Side-chain requirements for a nanobody against a bacterial ribosomal subunit interface protein

An exposed β-strand flanked by charged residues poses two problems for a binder. Its backbone needs precisely placed hydrogen-bond partners, while the surrounding side chains call for a mixture of nonpolar packing and complementary charge. The target here, a ribosomal subunit interface protein from unclassified bacteria, presents such a site to a nanobody.

Target sequence: MKIVYYLKNLKNLPQGVVDFIKRKSKKLEKIEEKEGEGILEIELRKDKETKEKSGIYKVKVIFDTPKRTANIIWGFGKNFYQAINDAFKKLYRSLRR

Starting nanobody: QVQLVESGGGLVQAGDSLRLSCAASGRTSSIDVMAWFRQAPGKEREFVAAIIWRTRSTYYADSVRGRFTISKDNAKNTVNLRMNSLKSEDTAIYYCAADDSDDVVILDDPSSYNYWGQGTQVTVSS

Structure prediction before any mutation:
Amino acid sequence: MKIVYYLKNLKNLPQGVVDFIKRKSKKLEKIEEKEGEGILEIELRKDKETKEKSGIYKVKVIFDTPKRTANIIWGFGKNFYQAINDAFKKLYRSLRR
Amino acid sequence: QVQLVESGGGLVQAGDSLRLSCAASGRTSSIDVMAWFRQAPGKEREFVAAIIWRTRSTYYADSVRGRFTISKDNAKNTVNLRMNSLKSEDTAIYYCAADDSDDVVILDDPSSYNYWGQGTQVTVSS
């Protein structure tokens, strides 16, 4: 499975975040066995809000295989770990057969 | 091995449009991502746009969003960059890049790309 990253409003991609995404994506291997080699597209964003908080963390996920057209999934949280959890929870719900 | 050849550069006026093309040849079936980067004199190579070959998802640097469009032509193994509303700040050598790894790519990081074209000069006069 190929993983593609795009960073929006971020200077770098912390290794802990990468490792966490890899762990959360492991269950996609079962789908690849049935559907062919997948592409997992990840966009990481930190939006800014004035006056209340330093930012809002968002993660866009697209999982594509030769046998399906992927939906765009957005996850949200107070940090990237929460946003990734939210995105993958929604992704796995959408992939359930 | 993959070879990339850019074309379509030239000298234009501010506000003009220009279309760059990148033709891929060789073992092109392994290409997953194609991108455009640019480099102005004395500056580091800067991400412009990328396209995911299989999904056709597109990604743009903020400096070009809304003005530039990346697209692909499967029949010709060609990626195009349509550049509208050109500014003097767009003056640079434009490089096509491709990734064929089975692992990880960071779209706006030049070090993620295995193959590079020779570059094509775009010059925007005021």

All structures and binding changes described here are computed predictions, not measurements. Residues are numbered sequentially along each chain, without an antibody numbering scheme.

In the starting model, the binder's CDR3 pairs with the backbone of target I3 and Y5, while its CDR2 faces the target's acidic E37, E41 and D64. Binder D32 and D99 form salt bridges with target K2. Each candidate carries one or two swaps in the binder and is compared with the baseline, the best design up to that point.

1. The first candidate combines D103→E and L107→F in CDR3 and comes out far behind in the prediction. F107 keeps the leucine's contacts with target V4, Y5 and Y6, but binder positions 103 and 105 both lose their backbone hydrogen bonds to target I3. One end of the strand pairing appears to loosen, and either swap could be responsible.

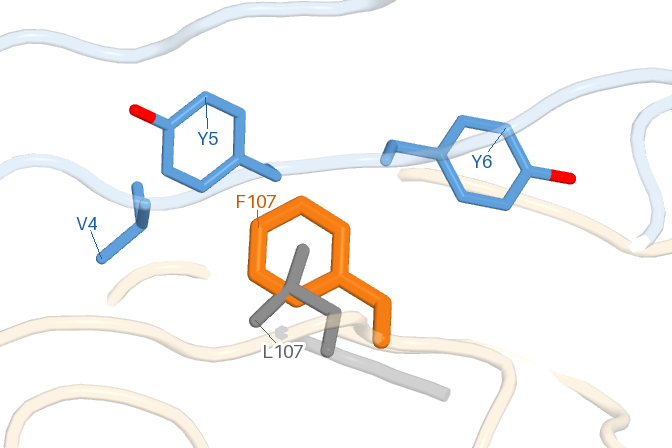
L107→F beside target V4, Y5 and Y6, with the old side chain in gray, the new one in orange and target residues in blue. Here and below, any dashes link polar atoms that lie close in one sampled model; the text counts only contacts that most of the models share.

2. With Y59→E in CDR2 and S101→K in CDR3, predicted affinity is much lower. E59 gives up the tyrosine's hydrogen bond to target E41 and gains a salt bridge to target K60, but lies near the like charge of target E43. K101 loses the serine's hydrogen bonds to target K2. The new ion pair seems insufficient to offset these costs.

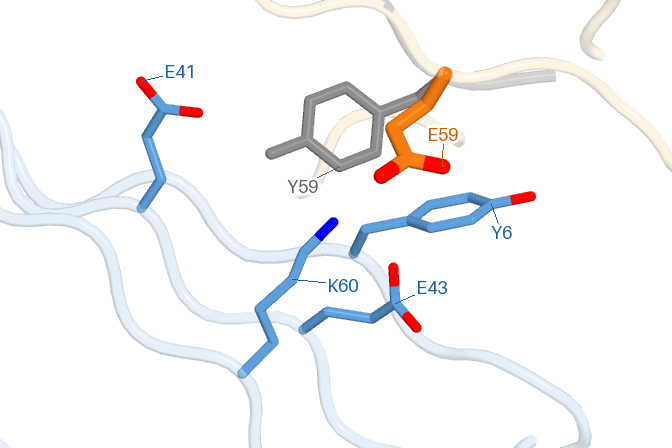
Y59→E with target Y6, E41, E43 and K60.

3. Y59→K alone is strongly disfavored by the calculation. The lysine still rests against target Y6, but loses the bond to target E41 and approaches the positive charge of target K60. With both acids and a base nearby, this position probably suits a neutral hydrogen-bonding ring better than either charge.

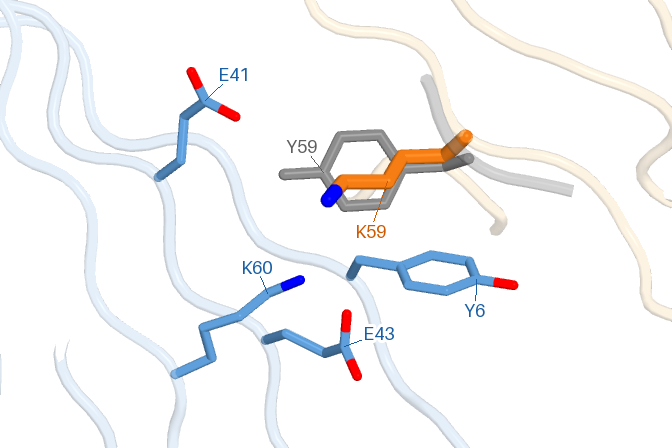
Y59→K with target Y6, E41, E43 and K60.

4. Pairing R54→L in CDR2 with D103→S is predicted to diminish binding sharply. The arginine forms a salt bridge with target D64 and hydrogen-bonds to the backbone of target E37 and D64, whereas leucine retains only the packing against target I39. S103 also loses the backbone bond to target I3, so two separate polar attachments disappear together.

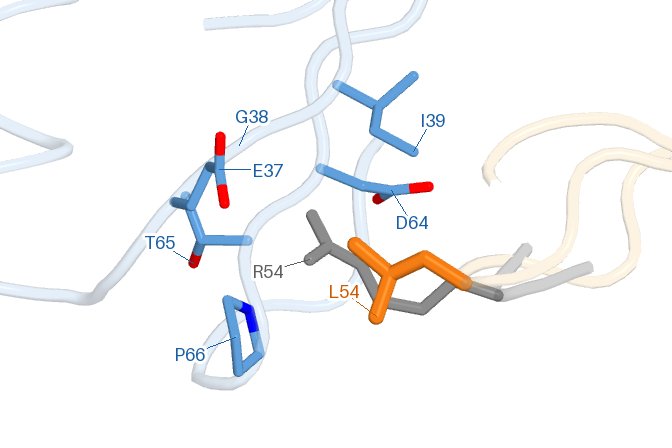
R54→L near target E37, I39 and D64.

5. T55→N in CDR2 leaves predicted affinity about the same, and the baseline stays. Asparagine preserves the hydrogen bond to target E41 while dropping the threonine's contact with target D64, which suggests that the hydrogen bond matters more.

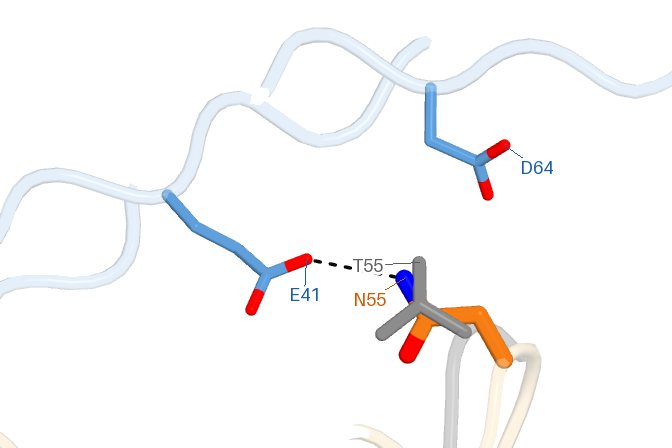
T55→N with target E41 and D64.

6. The T55→I candidate is predicted to bind more weakly. Isoleucine lies against target I39 and D64, but its side chain cannot hydrogen-bond to target E41. Although other contacts shift too, the comparison with asparagine points to a need for a polar partner beside this carboxylate.

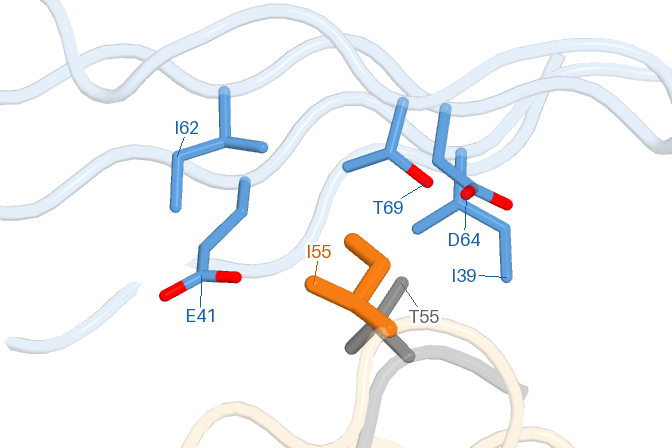
T55→I among target I39, E41, I62 and D64.

7. Together, V33→K in CDR1 and I52→M in CDR2 fall far behind in the prediction. Methionine keeps the isoleucine's contacts with target V4 and E41. K33 replaces a marginal contact with a positive charge near target K2, and binder S101 loses a hydrogen bond to that lysine. Repulsion is a plausible cause, though the swaps are not tested separately.

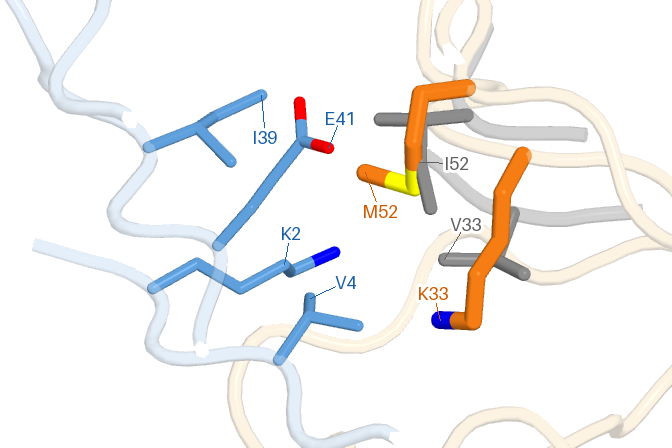
I52→M and V33→K with target K2, V4, I39 and E41.

8. D32→Y in CDR1 is predicted to boost binding, and this candidate becomes the baseline. The aspartate's salt bridge with target K2 is lost, but tyrosine still lies against that lysine and also reaches target E37, adding packing and a hydrogen bond. The exchange may be affordable because binder D99 continues to pair with the lysine's charge.

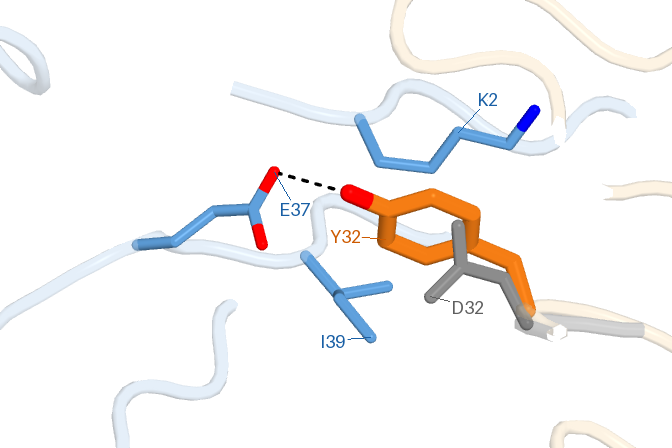
D32→Y with target K2, E37 and I39.

9. After V105→R in CDR3, predicted affinity is lower. Arginine maintains the backbone bonds to target I3 and Y5 but lacks the valine's contact with target K2, and binder Y32 loses its hold on target E37. A long, charged side chain here seems to disturb its neighbors even when the strands stay paired.

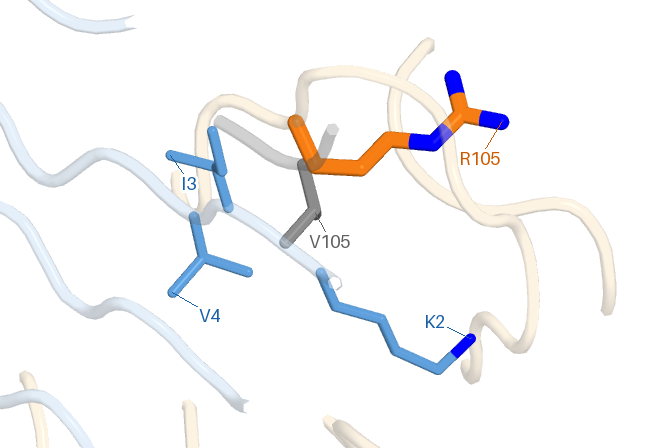
V105→R beside target K2, I3 and V4.

10. The combination of V33→I and V105→D is heavily disfavored by the calculation. No reliable bound arrangement emerges, so new contacts cannot explain the result. Placing a carboxylate where valine meets target V4 and K2 could carry a large desolvation cost.

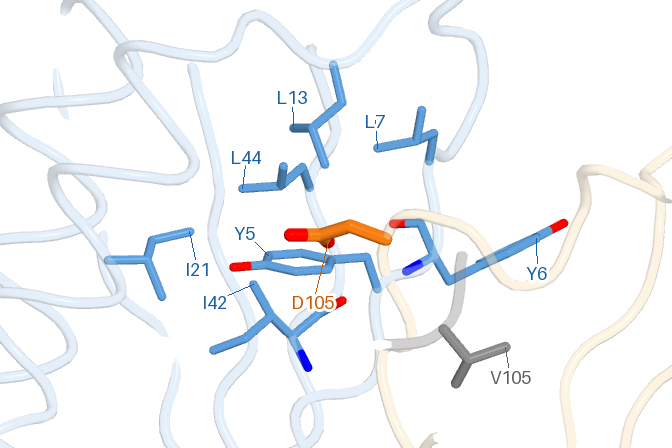
V105→D, superimposed on the earlier design's pose, with target residues including Y5, Y6 and L7.

11. A candidate with R54→Y and V104→M comes out behind in the prediction. In CDR3, methionine sits against target Y5 as valine does. Y54 keeps contact with target I39 but loses the arginine's polar bonds to target E37 and D64 and its packing against target T65 and P66. These losses are the likelier cause.

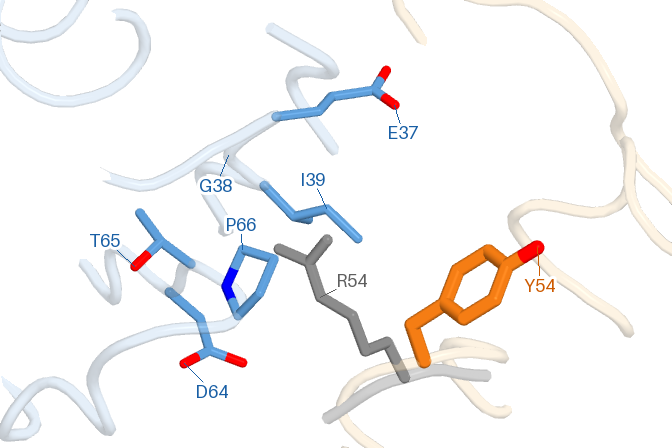
R54→Y near target E37, I39, D64, T65 and P66.

12. S101→D with V105→M is predicted to weaken binding. Both positions withdraw from target K2: D101 loses the serine's backbone hydrogen bond, and M105 the valine's packing. Binder Y32 again releases target E37, which now has the like charge of binder D103 nearby. The resemblance to the R105 candidate suggests that length at 105 may be a problem even without charge.

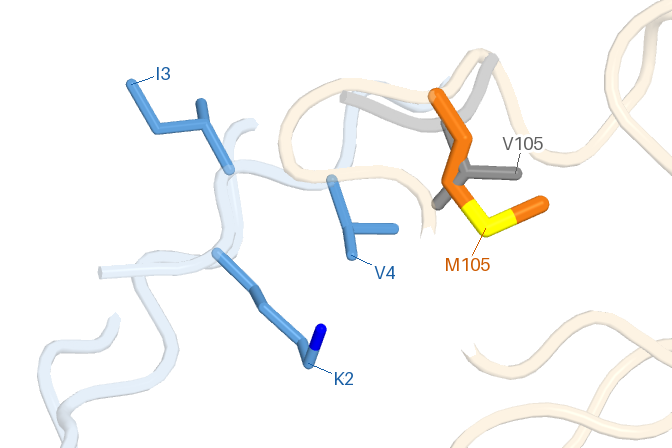
V105→M beside target K2, I3 and V4.

13. The calculation, given D103→V and V105→I, disfavors the pair. Isoleucine reproduces the valine's contacts at 105, although binder I52 loses touch with target V4. V103 exchanges the backbone pairing with target I3 for a backbone bond to target K2. Every replacement of D103 so far coincides with loss of that pairing, so aspartate may help set the loop's shape.

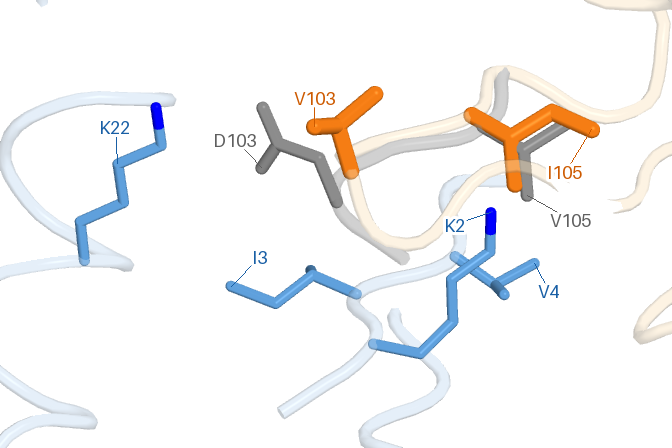
V105→I and D103→V with target K2, I3, V4 and K22.

14. With I52→V and V104→E, the nanobody is predicted to bind more tightly, and both swaps enter the baseline. E104 keeps the contact with target Y5, adds one with target I3 and forms a salt bridge with K22 on the target's helix. The smaller V52 loses target V4 but stays against I39 and E41. The new ion pair is the most evident explanation, though its effect is not isolated.

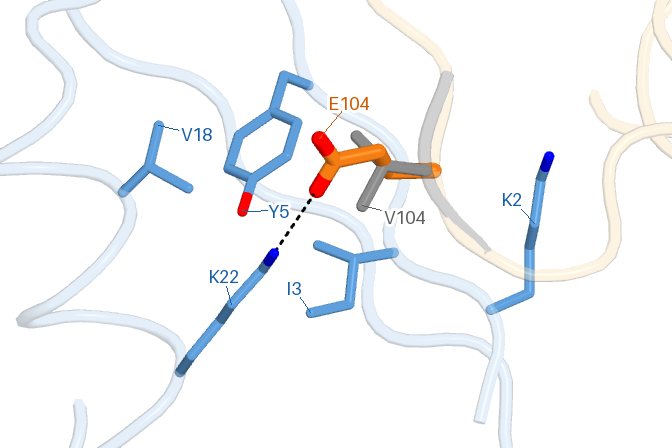
V104→E with target I3, Y5, V18 and K22.

15. The reversal E104→V, combined with L107→P, lowers predicted affinity greatly. The salt bridge to target K22 disappears, along with this position's packing against target I3. Proline still touches target V4 and Y6 but, lacking an amide hydrogen, loses the leucine's backbone bond to target Y5. Binder I106 also parts from that tyrosine. Both swaps plausibly contribute.

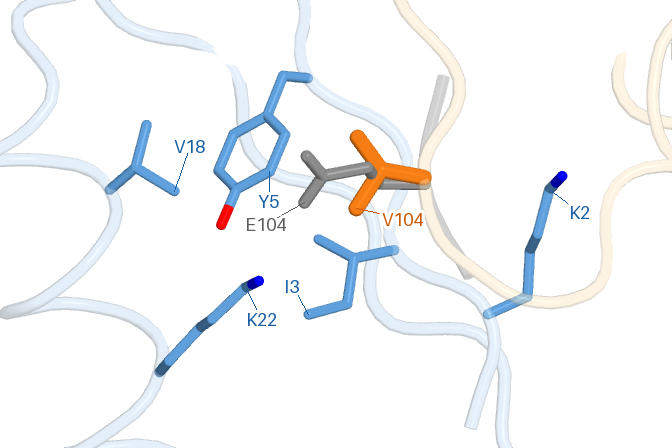
E104→V with target I3, Y5, V18 and K22.

16. R54→D together with D108→N in CDR3 comes out behind in the prediction. N108 keeps the contact with target Y6 and adds packing and a hydrogen bond at target L7. D54, however, loses the arginine's polar bonds and only grazes target I39, while binder Y32 detaches from target E37. An acid facing this acidic patch probably outweighs any gain at 108.

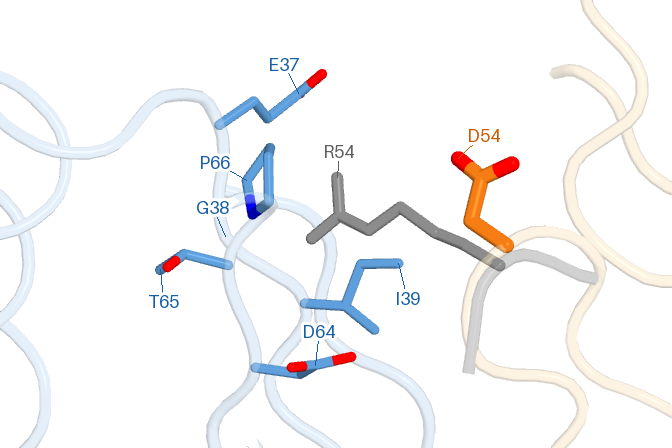
R54→D near target E37, I39 and D64.

17. The candidate bearing S101→T and V105→D is predicted to bind far more weakly. Its placement on the target is too uncertain for contacts to be read. Both candidates containing D105 behave this way despite different accompanying swaps, which implicates the aspartate without proving the point.

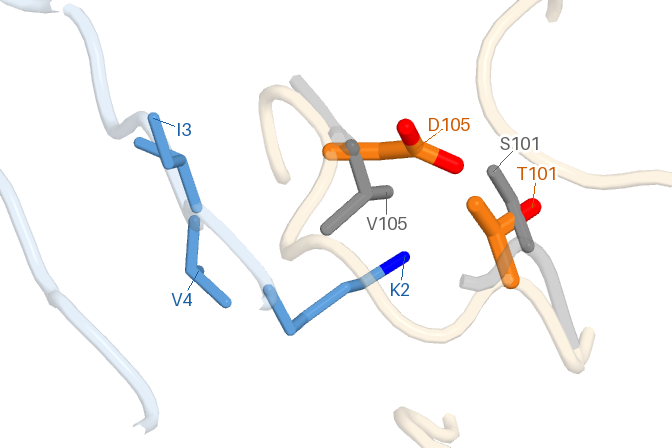
V105→D and S101→T, superimposed on the earlier design's pose, with target K2, I3 and V4.

18. On its own, S101→Q is predicted to diminish binding. The backbone hydrogen bond to target K2 is lost, as are binder D99's salt bridge to that lysine and binder Y32's contacts with target E37. Serine's small size may be what lets these neighbors settle into place.

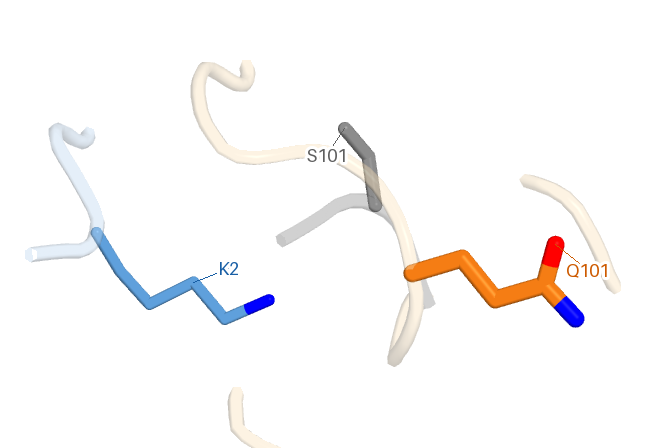
S101→Q beside target K2.

19. D102→P with D108→Q, both in CDR3, is favored by the calculation and becomes the baseline. Q108 retains contact with target Y6, rests against target L7 and hydrogen-bonds to its backbone, much as N108 does. Binder R65 gains a hydrogen bond to target Y6, and the backbone of binder E104 gains one to target K2. P102, like the aspartate, only brushes target M1 and K2, though it might stiffen the loop. The two contributions cannot be separated.

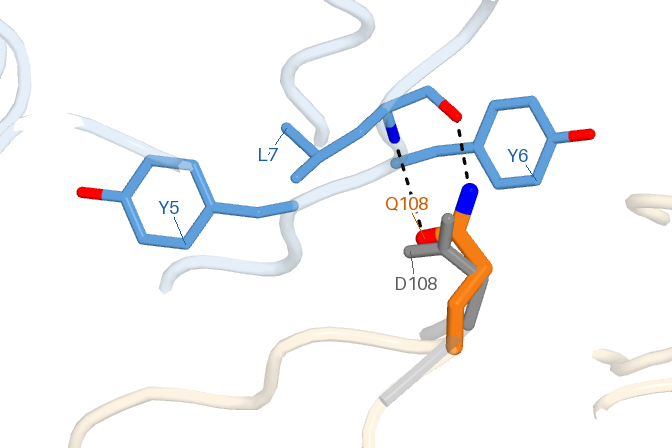
D108→Q with target Y5, Y6 and L7.

The best design overall carries D32→Y, I52→V, D102→P, V104→E and D108→Q. It comes out far ahead of the starting nanobody in the prediction, and its interface is modelled with confidence.

Final nanobody: QVQLVESGGGLVQAGDSLRLSCAASGRTSSIYVMAWFRQAPGKEREFVAAIVWRTRSTYYADSVRGRFTISKDNAKNTVNLRMNSLKSEDTAIYYCAADDSPDEVILQDPSSYNYWGQGTQVTVSS

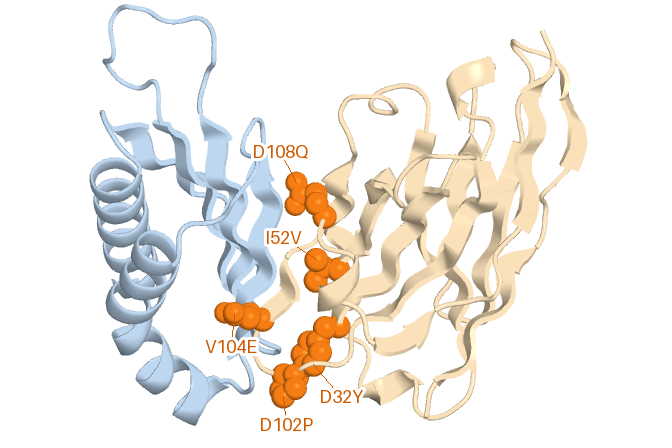
The whole final complex, with the target in pale blue, the binder in pale orange and the side chains that differ from the start as orange spheres.

Against this target, the predictions favor a CDR3 that pairs with the backbone of target I3 and Y5 through binder D103, V105 and L107, with a compact nonpolar side chain at 105. They favor a small serine at 101 and an acid at 99 around target K2, and a tyrosine at 32 that reaches target E37. In CDR2, the preferred residues are arginine at 54 for target D64 and neutral hydrogen-bond donors at 55 and 59 for target E41. Glutamate at 104, reaching target K22, and glutamine at 108, reaching the backbone of target L7, each belong to a favored pair of swaps.

The predictions argue against charge at binder position 59, a nonpolar side chain at 55, larger residues at 101 and a long or charged one at 105. On the less direct evidence of paired swaps, they also discourage lysine at 33, proline at 107 and replacement of R54 or D103.